The target is a T9SS type A sorting domain-containing protein from Ignavibacteria, or possibly one domain of it. Its binding site consists mainly of β-strands and adjoining loops, with aromatic side chains set among polar and charged ones.

Target sequence: MVGGDGMVFTTDGGSNWKLISVPGTGDILGITSVLNNWWFVRGSSIYQSTDDGSSWSMVHTAPSGTYNHLVSGNTNLWAVRSDGGISFYDYTAGIEDETRNTIPESFSISQNYPNPFNPTSKIKYQIPELSFVTLKVYDVLGNEVATLVNEEKPTGTNEVEFNAEGLPSGIYFYQLKAGSFSETKKMILLK

Starting binder, a 64-residue minibinder: SPPPVFLDFYLPSGKSDEELKATIKKEISKFFKKYRKKLKKSIFEAYFTDKDGKLKIFEIEIIN

Backbone model:
Amino acid sequence: MVGGDGMVFTTDGGSNWKLISVPGTGDILGITSVLNNWWFVRGSSIYQSTDDGSSWSMVHTAPSGTYNHLVSGNTNLWAVRSDGGISFYDYTAGIEDETRNTIPESFSISQNYPNPFNPTSKIKYQIPELSFVTLKVYDVLGNEVATLVNEEKPTGTNEVEFNAEGLPSGIYFYQLKAGSFSETKKMILLK
Amino acid sequence: SPPPVFLDFYLPSGKSDEELKATIKKEISKFFKKYRKKLKKSIFEAYFTDKDGKLKIFEIEIIN
């Protein structure tokens, strides 16, 4: 993306570009992406798009000064203000713990959070129908090192904590099985 | 879905790089404690503009 009064935008690696109109006035002084979200700063405001730049919302106004830099880490943003202030956001801080207030449409398992972790991490999974569920952790040699779930689960969204105290740093895999569904993800223990 | 929650803070002027790192570490730690999230990073890159308008990047290590 390129800043100014508007943006040019591509989803195909620069083969095609689309001019898009974005909210606010003044120079766009920082543009970045984090975890499928796009962000820019303009004047005293931070803007977010969750639909690849098709629409934008103003999501934060600086308490003072104007933004002159926007940078990102893996899960976070740093918006630097003209008055020596910083506005900081981490994607994971905006996630609330959810009870089962939605009905899942499919089986799924989420990436553990935090990742890397030490020594605990949380894993969310979704069960669309009553199923016998297993969630097991394996090392890189394929040895099972933990069983986190081994029971019948009703429809819902669930969360389980993995405690890796006593395990060495390294790569681990966790696998959800329920009926014919099976999915495996990787997590990184860093002590 | 709730809107993003931002932490706003100031870096004091006229401080050494070590003092600025300590301030940033303190503020970031408070932010994650408030949201009850475990931060697991060996290195956390912090970004700010100094009084001369130069972008500075600090590597900040968070230890349990």
């Amino acid at each position: 993306m390129v800043g100014g009064d508007g943006m040019v935008f591509t989803t195909d690696g620069g083969s095609n570009w689309k001019l898009i109109s974005v909210p606010g006035t003044g120079d766009i002084l920082g543009i970045t992406s984090v975890l499928n979200n796009w962000w820019f700063v303009r004047g005293s405001s931070i803007y977010q798009s969750t639909d690849d730049g098709s629409s934008w919302s103003m999501v934060h106004t600086a308490p003072s000064g104007t933004y002159n830099h926007l940078v990102s880490g893996n899960t976070n943003l740093w918006a630097v203000r003209s008055d020596g202030g910083i506005s900081f956001y981490d994607y994971t801080a905006g996630i609330e713990d959810e009870t089962r207030n939605t009905i899942p449409e499919s089986f799924s398992i989420s990436q553990n959070y935090p990742n890397p972790f030490n020594p605990t991490s949380k894993i969310k999974y979704q069960i669309p129908e009553l199923s016998f569920v297993t969630l097991k952790v394996y090392d890189v040699l394929g040895n099972e090192v933990a069983t986190l779930v081994n029971e019948e689960k009703p429809t819902g969204t669930n969360e389980v904590e993995f405690n890796a105290e006593g395990l060495p740093s390294g790569i681990y895999f966790y696998q959800l099985k329920a009926g014919s569904f099976s999915e495996t993800k990787k997590m990184i223990l860093l002590k | 879905s709730p809107p993003p929650v931002f932490l706003d803070f100031y870096l004091p002027s006229g401080k050494s790089d070590e003092e600025l790192k300590a301030t940033i570490k303190k503020e970031i730690s408070k932010f994650f404690k408030k949201y009850r999230k475990k931060l697991k990073k060996s290195i956390f890159e912090a970004y700010f503009t100094d009084k001369d308008g130069k972008l500075k990047i600090f590597e900040i290590e968070i230890i349990n």

All structures and outcomes here are computed, and no affinity has been measured. Each design is made from, and compared with, the best so far, called the reference. Mutations always belong to the binder.

The first design combines P4→W, K38→L, F48→M and T49→Y, and is inferior by the score, with no reliable pose. Of the four original residues, only the loop residue P4 is well engaged, resting against target W39, V59 and Y89. Tryptophan may be too bulky there, but the mutations cannot be judged separately.

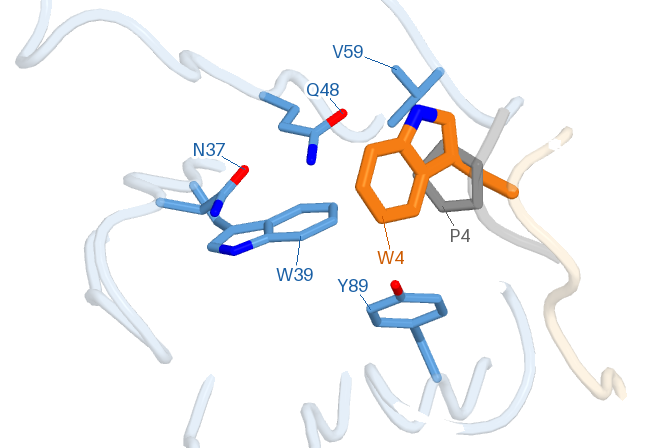
P4→W laid onto the reference pose near target W39, V59 and Y89, with the old side chain gray, the new one orange and target residues blue. Dashes in these pictures mark polar contacts in a single prediction; only those that persist from model to model count as bonds in the text.

D8→Q with F48→I is less likely to bind, by the model, which cannot place the binder confidently. In the reference, D8 of the first strand hydrogen-bonds to target H60 and S87 and forms a salt bridge with target R81. Glutamine is longer and neutral, a plausible cause, although the change at the marginal position 48 may contribute.

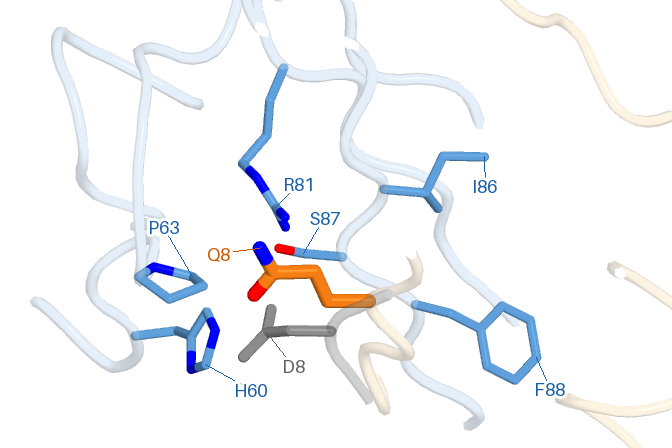
D8→Q overlaid on the reference pose, with target H60, R81 and S87.

The set F6→N, D8→T, L11→F and F44→N comes out behind in the prediction, without a dependable pose. Binder F6 lies among target W39, I46, H60, F88 and Y89, while binder F44 covers target W78 and F88. Trading both rings for small polar amides probably strips away hydrophobic packing, though the lost charge at position 8 and the ring added at 11 confound this reading.

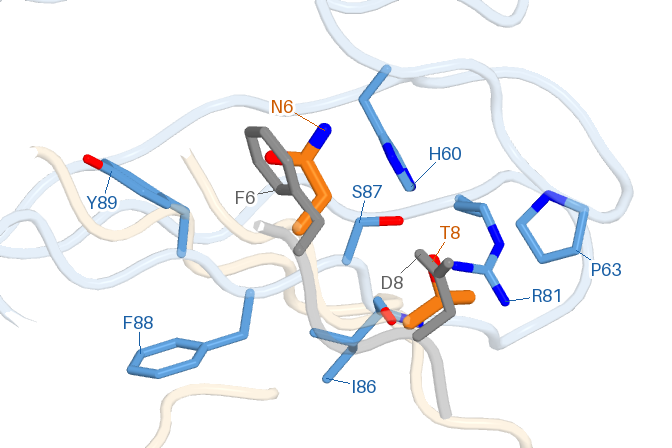
F6→N and D8→T on the reference pose, near target H60, R81, F88 and Y89.

I28→W alone is expected to hurt, and leaves the pose uncertain. The isoleucine projects from the binder's helix onto target W78 and F88. Tryptophan is also hydrophobic, so the likely difficulty is fitting a large, rigid ring against those two aromatics.

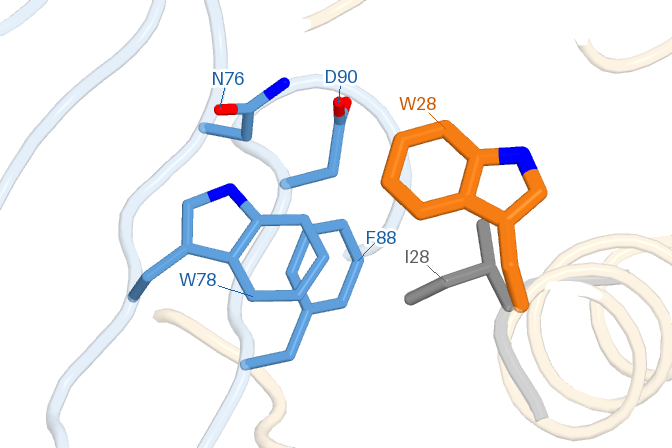
I28→W superposed on the reference pose, beside target W78 and F88.

With A46→Y, the prediction is essentially unchanged and the reference stays. This second-strand position touches target W78 with either side chain, while the neighbouring binder Y47 loses its contact with that tryptophan and binder Y10 shifts its hydrogen bond. The added ring seems merely to redistribute contacts.

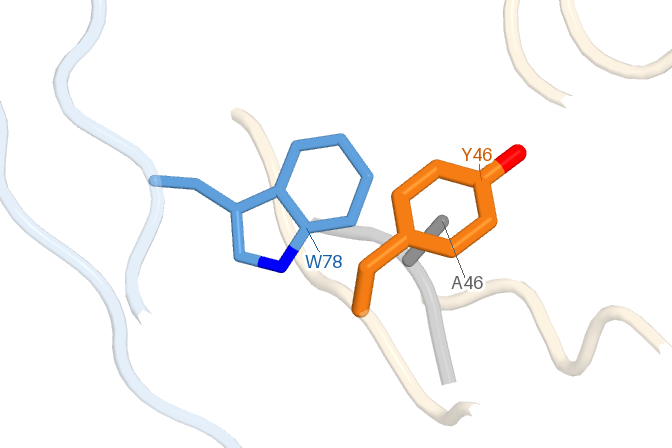
A46→Y beside target W78, with the old binder laid onto the new pose.

For L11→E with N64→D, predicted affinity is lower and no convincing pose emerges. Binder L11, just past the first strand, makes a backbone hydrogen bond to target G84 and leans on target I86, whereas binder N64 has no lasting contact. A carboxylate is a poor partner for isoleucine, so position 11 is the likelier cause.

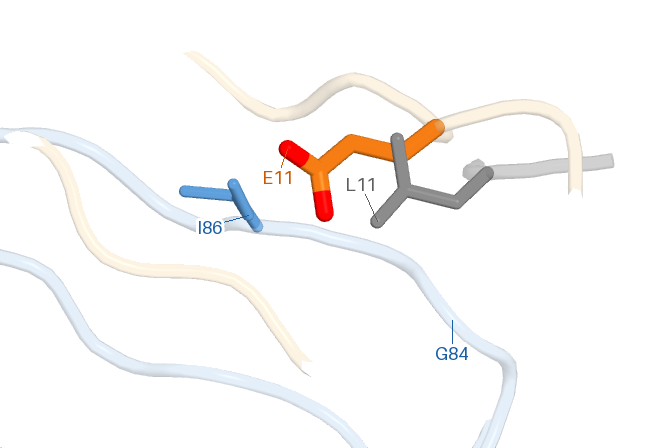
L11→E with target G84 and I86.

F32→L comes out far ahead in the prediction and becomes the reference. The helical phenylalanine touches target F88 and D90, and leucine retains only D90. Elsewhere, binder V5, F6 and R36 gain contacts with target A93, L77 and T92, respectively, while binder L7 loses its packing against target F88. The smaller side chain may let the whole binder settle more favorably.

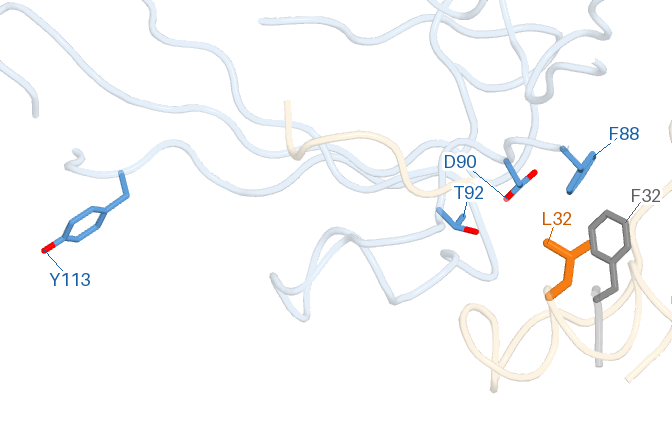
F32→L near target F88, D90 and T92.

Y10→K with F44→L is superior by the score, and both are carried forward. At binder position 10, lysine gives up the tyrosine's hydrogen bonds to target S64 and D83 but forms a salt bridge with D83, still lying against target G85. Binder L44 withdraws from target W78 and F88, and binder L32 now reaches F88. Charge pairing and relief of crowding are both plausible, and neither is isolated.

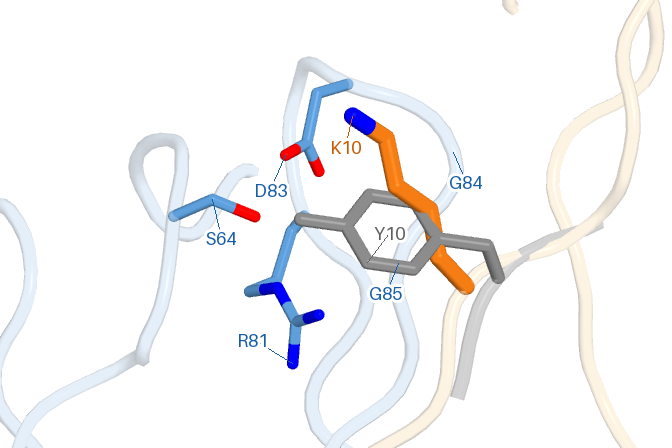
Y10→K among target S64, D83 and G85.

L11→Y is expected to hurt, and is not kept. Tyrosine preserves the backbone bond to target G84 and the contact with target I86, and even adds packing on G84. The contacts therefore do not explain the decline, though a compact aliphatic side chain may suit this loop better.

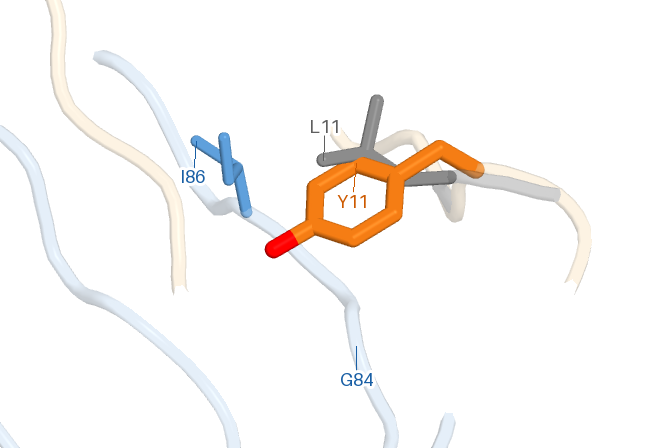
L11→Y next to target G84 and I86.

Predicted affinity is higher with P12→K, K38→N, S42→E and T49→E, which together form the new reference. Binder T49 only grazes the target, whereas the longer glutamate reaches from the second strand to hydrogen-bond with target N68 and H69. Binder positions 12 and 42 stay out of steady contact, and 38 loses target T102. The new hydrogen bonds offer the clearest explanation, but the credit belongs to the group.

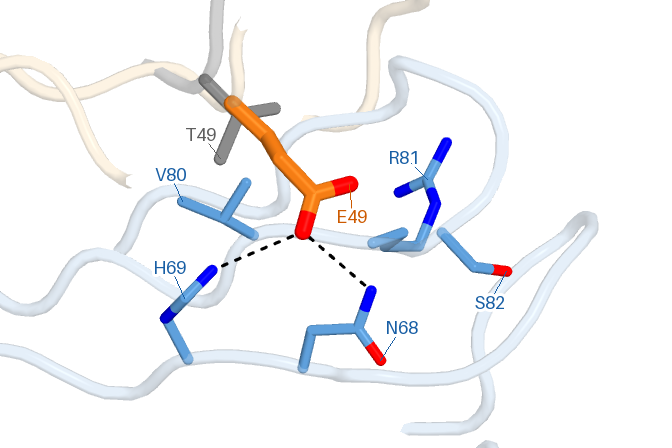
T49→E with target N68, H69 and V80.

V5→I leaves the score about level, and the reference stands. Valine in the binder's first strand rests on target A93, while isoleucine only brushes target F88, Y89 and A93. The extra carbon apparently finds no pocket to fill.

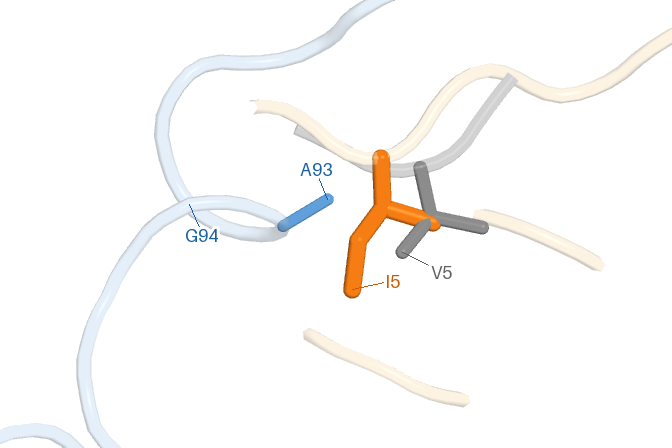
V5→I near target A93 and G94.

Pairing V5→I with L20→K makes the binder neither more nor less likely to bind, by the model, and neither mutation is retained. This time the isoleucine does sit on target A93. Binder position 20, in the helix, has no persistent target contact as leucine or lysine, which may explain why a charge is tolerated.

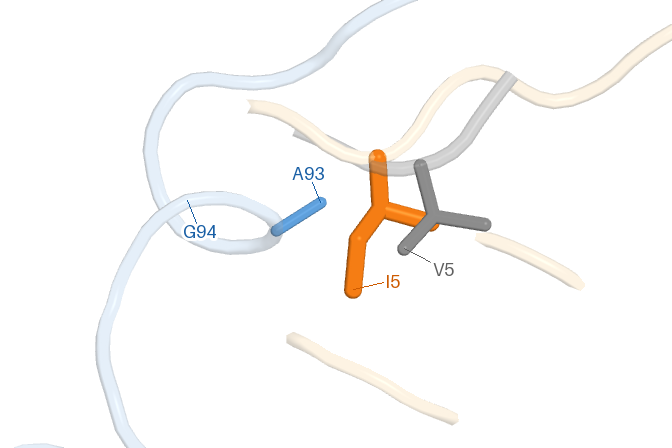
V5→I, from the design that includes L20→K, beside target A93 and G94.

K10→R with I24→N falls far behind in the prediction, and the pose becomes unreliable. Arginine keeps the positive charge that pairs with target D83, although its shape differs. Asparagine puts a polar amide where the binder's helical I24 packs against target W78 and I86. That is the more drastic change, and the likelier but unproven cause.

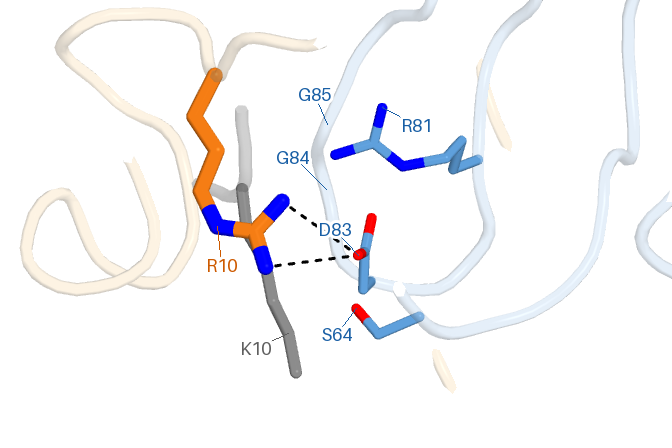
K10→R near target R81, D83 and G85.

F9→Y is markedly inferior by the score. Both residues make a backbone hydrogen bond to target I86 and pack against it, but binder L11 loses its own contact with that isoleucine. The added hydroxyl may be hard to accommodate in this hydrophobic cluster, though the contacts account poorly for so large an effect.

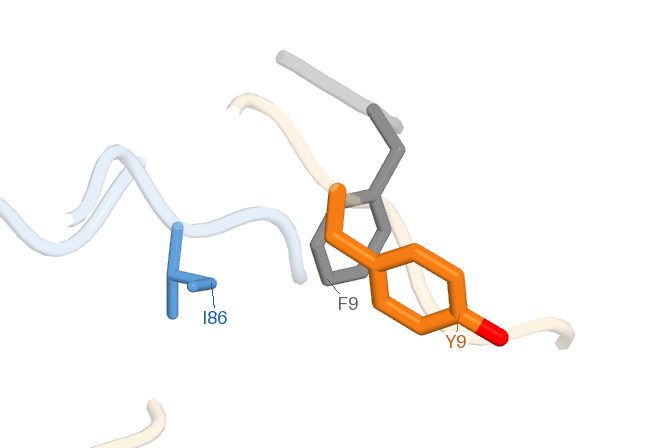
F9→Y against target I86.

With K37→M and Y47→N, predicted affinity is much lower. Methionine abolishes the salt bridge from the binder's loop to target D97, and asparagine keeps contact with target V71 but not W78. Binder V5, I24 and L32 also lose contacts, suggesting a wider loosening to which either mutation could contribute.

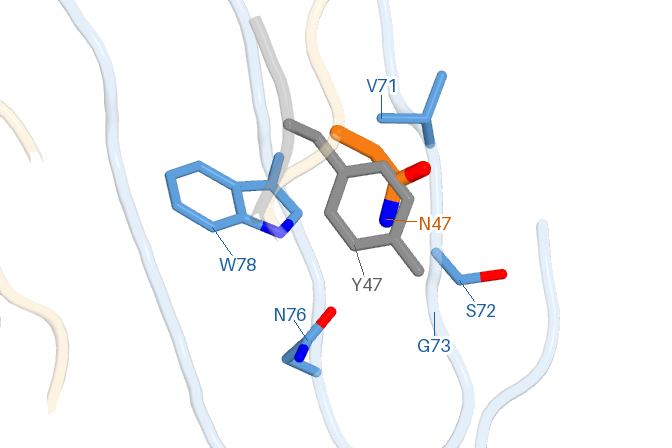
Y47→N near target V71 and W78, with the old binder laid onto the new pose.

The best design overall is the tenth, which carries Y10→K, P12→K, F32→L, K38→N, S42→E, F44→L and T49→E. It has a confidently modelled interface and is far superior to the start by the score.

Final sequence: SPPPVFLDFKLKSGKSDEELKATIKKEISKFLKKYRKNLKKEILEAYFEDKDGKLKIFEIEIIN

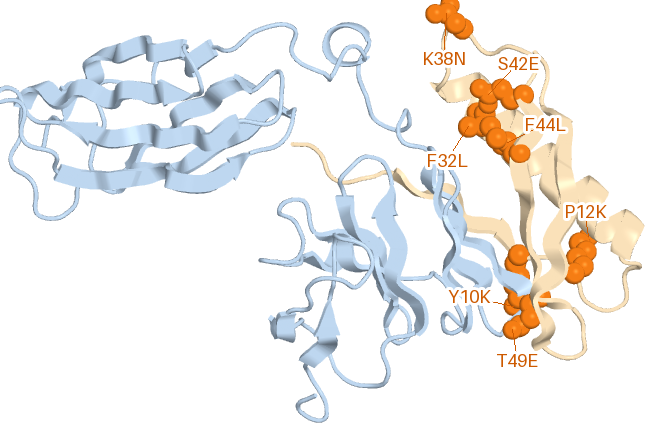
The final complex, with the target pale blue, the binder pale orange and side chains that differ from the start as orange spheres.

The predictions favor a binder whose first strand pairs, through the backbones of L7, F9 and the following L11, with target F88, I86 and G84. They favor phenylalanine at binder positions 6 and 9, leucine at 11, and moderately sized aliphatic residues at 24, 28 and 32 over target W78, I86 and F88, with binder Y47 also covering W78. Around this core, the preferred design pairs binder D8 with target R81, K10 with D83, R36 with D90, K37 with D97, and E49 with N68 and H69, although none of these pairings is tested alone. Binder positions 5, 20 and 46 appear tolerant. The changes to avoid, by the model, are tyrosine at 9 or 11, tryptophan at 28 and phenylalanine at 32 and, less certainly, polar replacements in the hydrophobic core or removal of the paired charges.